Designing a nanobody against a DUF3791 domain-containing protein

The target is a DUF3791 domain-containing protein from Bacillota: MSEQEELTFMQTRLIRLASEEWHMPVERVVELFRKADVFDYIETGYGIFHCEGDEAVLEDIAEFLERKGISVNA

The starting nanobody, numbered sequentially rather than by an antibody scheme: QVQLQESGGGLVQAGGSLRLSCAASGYDFKLFDNGWYRQAPGKEREFVAAIIFGVLPNYADSVKGRFTISRDNAKNTVYLQMNSLKPEDTAVYYCAAFDIRDDDPRYWGQGTQVTVSS

Co-folded model of the target and the binder:
Amino acid sequence: MSEQEELTFMQTRLIRLASEEWHMPVERVVELFRKADVFDYIETGYGIFHCEGDEAVLEDIAEFLERKGISVNA
Amino acid sequence: QVQLQESGGGLVQAGGSLRLSCAASGYDFKLFDNGWYRQAPGKEREFVAAIIFGVLPNYADSVKGRFTISRDNAKNTVYLQMNSLKPEDTAVYYCAAFDIRDDDPRYWGQGTQVTVSS
């Protein structure tokens, strides 16, 4: 599996997981990730993130968003 | 019956363009993501492009800037616009559909031949 194929599946899983964990429709997760540059963050961190569980990566994303002033946890 | 039907392949000179289409039926199109893969003779099938959640394209490095994936939900159709074609792009191109929870495509088309002459 190529790096870009793995990245595609990772983005897919993370968006679904975020929707479930944050109780947010998928469309709003996609919009949030786009506006807050989360897709660039995931791609830049791919070398580390693809070795982690999806829940751990999602926590890293939540912290990244928190540093931008965006809280997603209830 | 799930069906993915590719079309638009053919012979083209290097530097030329082709547009591939993939008509989907037999499943709820909007609940799946779509991709294109290709397989050259004697090589493993490789990822070309995917569009996830209808809006997020990803591309193999070898095709970035030359290929564009898109999708038309009203027509249940996925497209691959291929510009600046190179002989290295010669392959059978397969349309794929996959559930976002799967790591592999669930449905495959039969493929369309693309041949790029120098």

Every structure and outcome here is computed, and none rests on a binding measurement.

1. How should the N58S+F98Y mutant rank against the starting design in predicted binding? Below it. Originally, N58 in CDR2 hydrogen-bonds to the target's T8 and Q11, and F98 in CDR3 rests on the target's F9. The mutant has no reliable pose. Serine may be too short to keep those bonds, but neither swap can be blamed separately. The starting design remains the current lead.

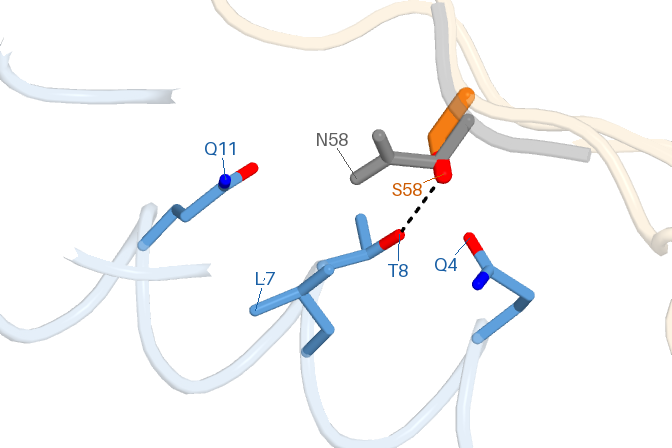
N58S near the target's Q4, L7, T8 and Q11, with the old side chain gray, the new one orange and target residues blue. Each close-up shows one of several predicted models, with close polar atoms joined by dashes; only those that persist from model to model count as bonds in the text.

2. For predicted binding, is F32Y an upgrade or a downgrade? An upgrade, and it becomes the current lead. Neither ring at this CDR1 position keeps in contact with the target, but the binder's I100 gains a backbone hydrogen bond to the target's R16. The added hydroxyl may act indirectly, by influencing how the loops sit.

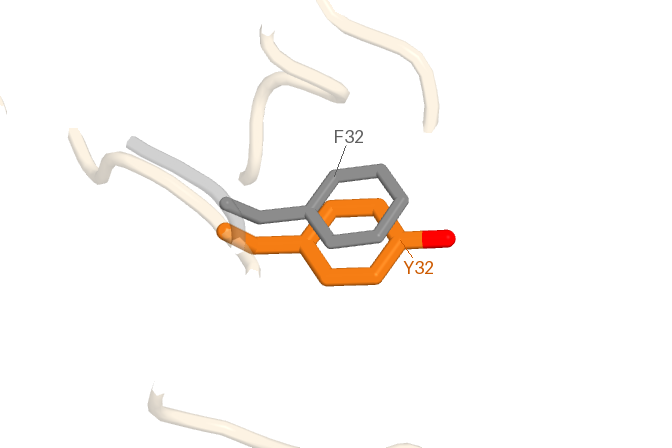
F32Y, with no target residue near enough to be drawn.

3. What is the predicted effect of R101L on binding? Strongly negative, so it is dropped. R101 in CDR3 only grazes the target's R16, yet with leucine there the complex cannot be modelled with confidence. So faint a contact does not explain the loss.

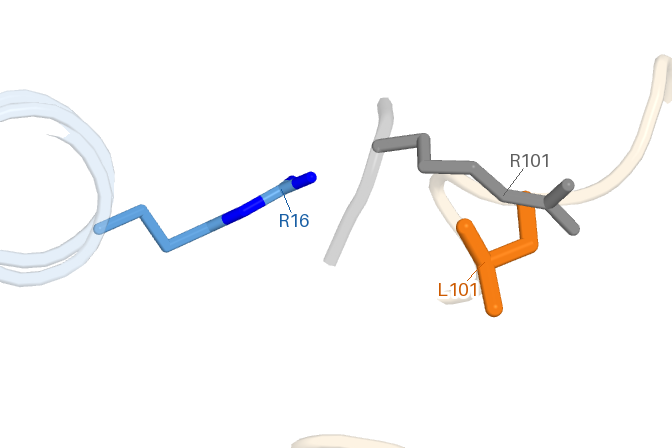
R101L overlaid on the earlier design's pose, beside the target's R16.

4. Where should F53R rank against the current lead? Far below it in predicted binding. F53 in CDR2 lies against the target's T12, I15, V26 and V30, and the arginine mutant finds no convincing pose. This largely hydrophobic patch probably suits an aromatic ring much better than a charged group.

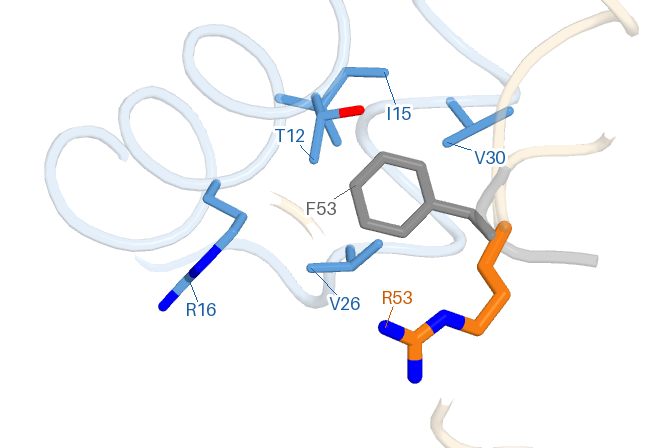
F53R overlaid on the earlier design's pose, with the target's T12, I15, R16, V26 and V30.

5. Is D33L an upgrade or a downgrade? A predicted upgrade, carried forward with F32Y. In CDR1, an aspartate that merely brushes the target's T12 gives way to a leucine nestled against its T8 and F9. The binder's I52 shifts from the target's Q11 to T8, and F53 loses touch with T12 and I15. Covering that helix face with a nonpolar side chain apparently outweighs these losses.

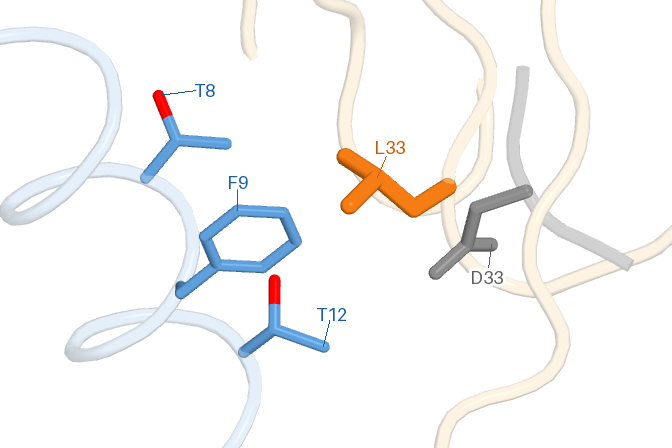
D33L with the target's T8, F9 and T12.

6. What does F53R do to predicted binding now that L33 is in place? The effect is strongly negative, and F53 stays. Arginine keeps the phenylalanine's contacts with the target's V26, E27 and V30 and even adds a salt bridge to E27. That charge pair seems a poor substitute for a ring against the valines.

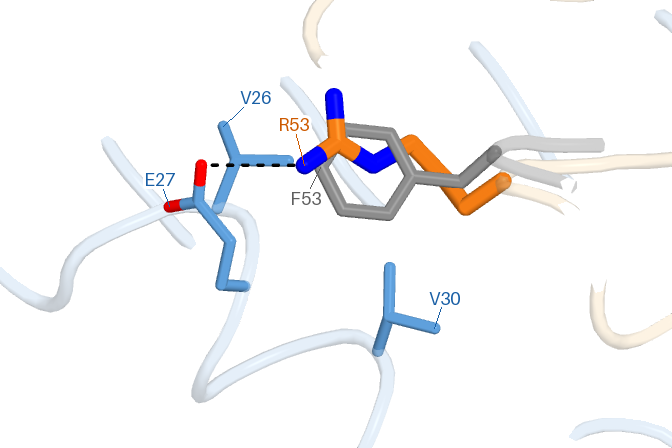
F53R with the target's V26, E27 and V30.

7. How should A50F+I100V+R101K rank against the current lead? Far below it, by prediction. In CDR2, F50 presses on the target's T8, which alanine scarcely reaches. In CDR3, V100 keeps the contact with the target's T12, while K101 still leans on R16 but lacks the backbone hydrogen bond that R101 makes to it in the current lead. Crowding at position 50 or that missing bond could be responsible.

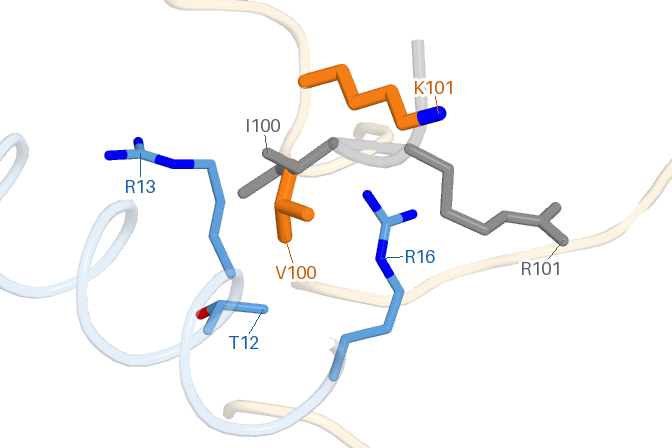
I100V and R101K near the target's T12, R13 and R16, with the old binder overlaid on the new pose.

8. Does A50H+D102Q upgrade or downgrade predicted binding? It downgrades it, and is set aside. H50 reaches the target's E5, T8 and F9 and hydrogen-bonds to T8, far more than alanine manages. In CDR3, Q102 gives up the aspartate's faint contact with the target's R16. Extra contacts do not guarantee a better design, though either swap could be at fault.

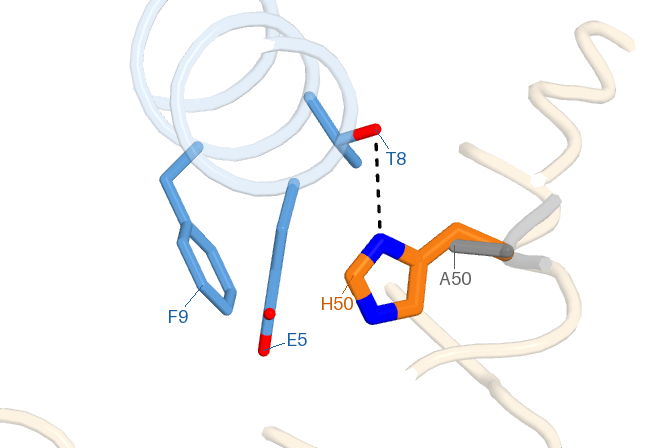
A50H with the target's E5, T8 and F9.

9. What is the expected effect of A50N on binding? Strongly negative, so A50 stays. Asparagine sits more closely against the target's T8, and the binder's F53 and V55 gain packing, but its N58 loses the hydrogen bond to the target's Q11. This isolated swap suggests that position 50 has little room to spare, which also fits the phenylalanine and histidine mutants.

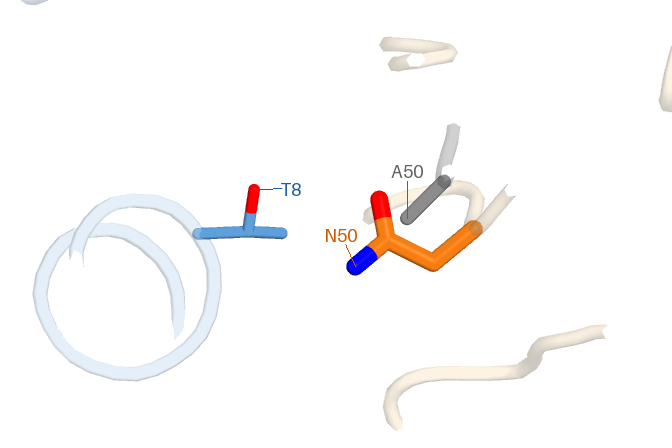
A50N beside the target's T8.

10. Where does I52V+I100L stand against the current lead? Below it in predicted binding. In CDR2, the shorter V52 contacts the target's T12 instead of T8, while L100 meets T12 just as isoleucine does. The binder's F53 and N58 gain some packing, so the contacts offer no clear reason for the decline.

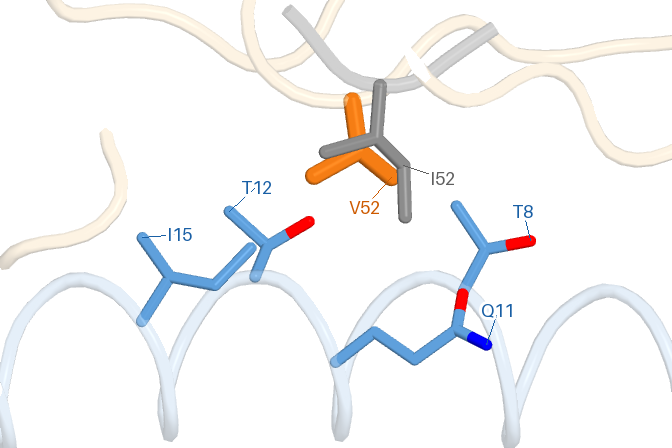
I52V with the target's T8, Q11, T12 and I15.

11. For binding, is L56A+P105S an upgrade or a downgrade? A predicted upgrade, and both swaps join the current lead. A56 in CDR2 still touches the target's F39, and CDR3 position 105 makes no lasting contact with either residue. The binder's I52 regains the target's Q11, and D103 forms a salt bridge with its R16. The loops may settle better, but neither swap can be credited alone.

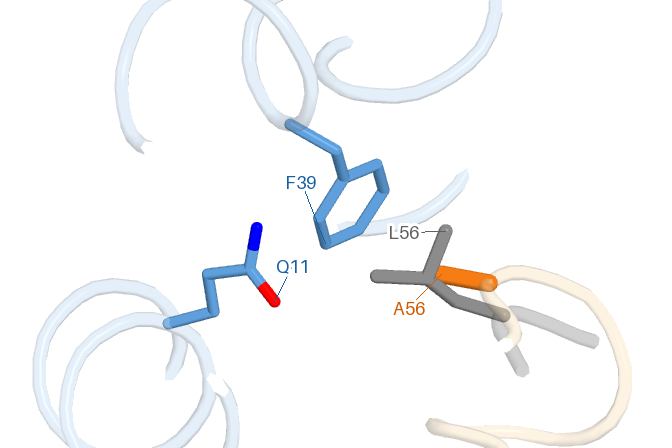
L56A with the target's Q11 and F39.

12. What is the predicted effect of D103E? Neutral, so the current lead stands. The longer acid in CDR3 keeps the salt bridge to the target's R16, while the binder's F53 loses contact with the target's E27. Either length seems able to reach the flexible arginine.

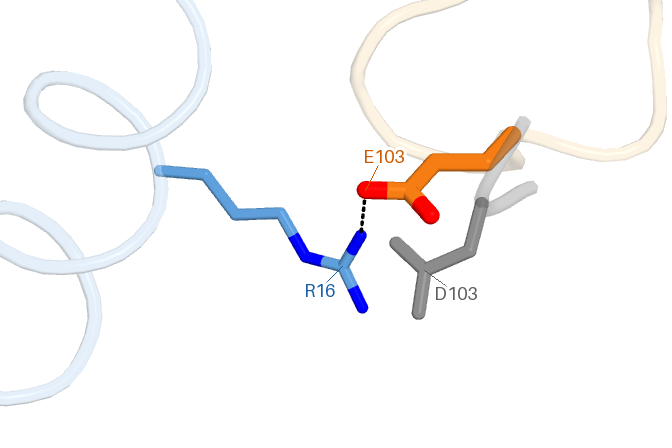
D103E beside the target's R16.

13. How should K30R+F98T+D102N rank against the current lead? About level in predicted binding, and it is not adopted. Positions 30 in CDR1 and 102 in CDR3 have no steady hold on the target before or after. T98 loses the ring contact with the target's F9, which may be dispensable while the binder's L33 is there to cover F9.

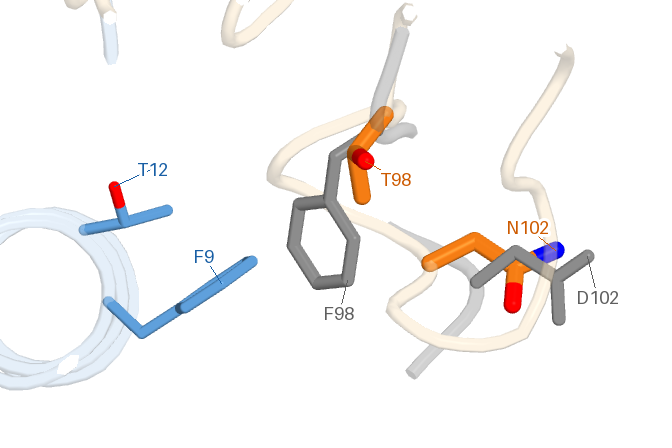
F98T and D102N with the target's F9 and T12.

14. Is D28G+R101L+D103E an upgrade or a downgrade? A predicted upgrade, and it takes over as the current lead. CDR1 position 28 remains out of contact. L101 now packs against the target's R16, and E103 lies along its R13 and R16 while keeping the salt bridge; the binder's F53 lets go of E27. Leucine may suit the nonpolar stem of R16 better than another positive charge does. Yet R101L alone does badly in an earlier design and D103E alone is neutral, so the gain appears to depend on context, and D28G may contribute.

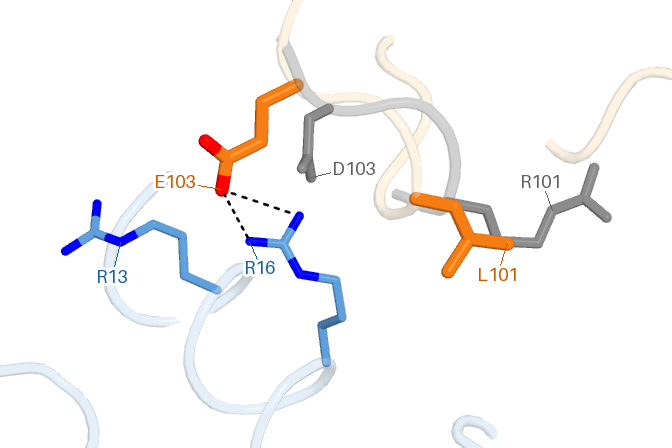
D103E and R101L with the target's R13 and R16.

15. What effect is L33Y+Y59Q+L101G expected to have on binding? A strongly negative one, so it is discarded. Y33 extends the leucine's contacts with the target's T8 and F9 to T12, and the binder's I52 moves from Q11 to T12. Position 59 in CDR2 skims the target's Q4 either way, while G101 gives up the packing on its R16. Excess bulk at 33 and a looser CDR3 are both plausible causes.

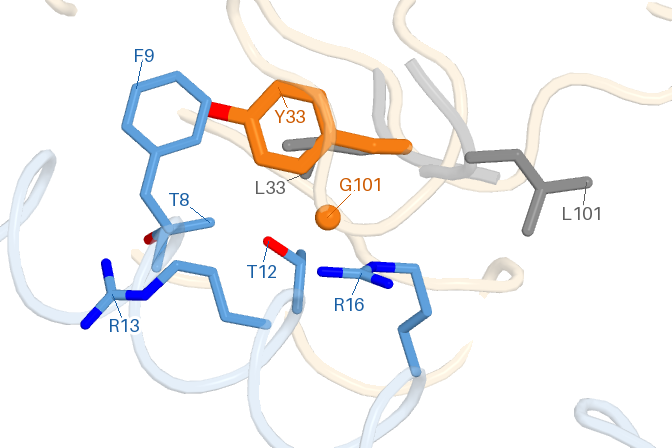
L33Y and L101G with the target's T8, F9, T12, R13 and R16.

16. Where should L33Y+A50V+N58D rank against the current lead? Far below it in predicted binding, with no dependable pose. All these positions meet the target's T8. Tyrosine and valine add bulk there, and aspartate removes the amide with which N58 bonds to the target's T8 and Q11. Any of these changes could upset the fit.

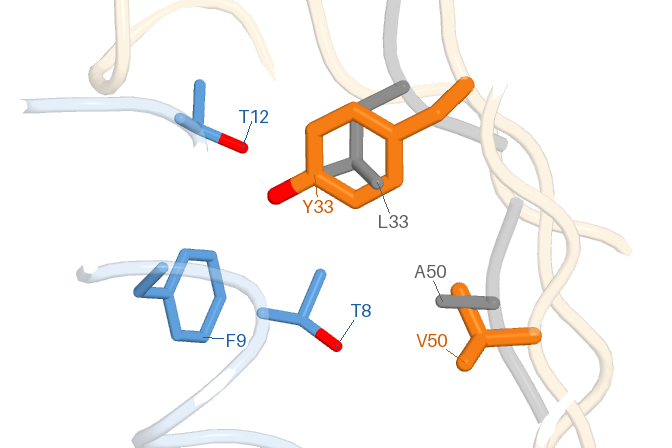
L33Y and A50V with the target's T8, F9 and T12.

17. For predicted binding, is E103M an upgrade or a downgrade? Neither; it is a sideways move and is not kept. Methionine trades the packing on the target's R13 and R16, and the salt bridge, for packing on its F9 and T12. The new nonpolar contacts appear to make up for the lost charge pair.

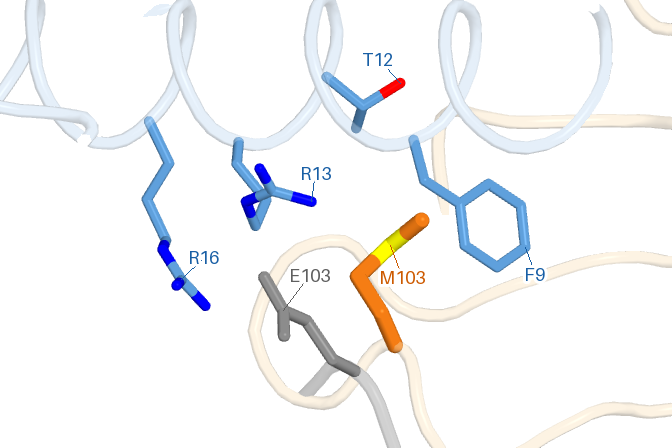
E103M with the target's F9, T12, R13 and R16.

The best design overall is mutant 14, which carries D28G+F32Y+D33L+L56A+R101L+D103E+P105S. It has a confidently modelled interface and is predicted to bind far better than the starting design.

Its sequence is: QVQLQESGGGLVQAGGSLRLSCAASGYGFKLYLNGWYRQAPGKEREFVAAIIFGVAPNYADSVKGRFTISRDNAKNTVYLQMNSLKPEDTAVYYCAAFDILDEDSRYWGQGTQVTVSS

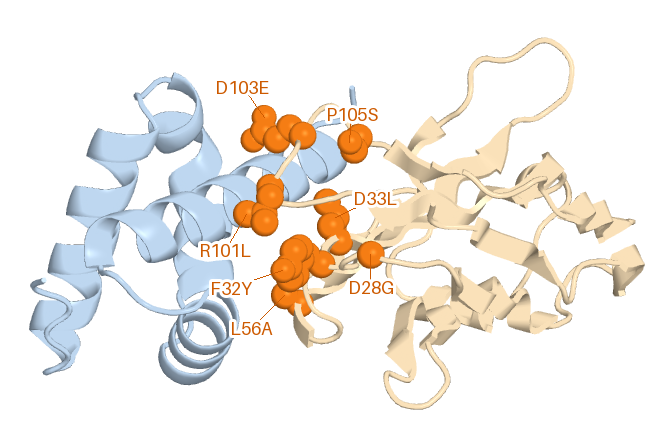
The final complex, with the target pale blue, the binder pale orange and the side chains that differ from the start as orange spheres.

The predictions favor a binder that covers the target's helix from Q4 to R16 with well-fitted, mostly nonpolar side chains. The binder's framework F47 and Y37, never varied, hold the Q4 and E5 end, with Y37 hydrogen-bonding to E5. Around the target's T8, F9 and Q11, the preferred binder residues are leucine at 33, a small alanine at 50, isoleucine at 52 and a hydrogen-bonding asparagine at 58. The target's I15, V26 and V30 favor the hydrophobic ring of the binder's F53, while alanine at 56 suffices against the target's F39.

In CDR3, I100 and, in the final context, L101 pack against the target's R16. Position 103 accepts either an acid that pairs with R16 or a methionine that packs nearby, and the ring at 98 appears optional. The predictions argue most directly against arginine at 53 and asparagine at 50. Other larger residues at 50, tyrosine at 33, glycine at 101 and replacements for N58 also look unfavorable, though they appear only alongside other swaps.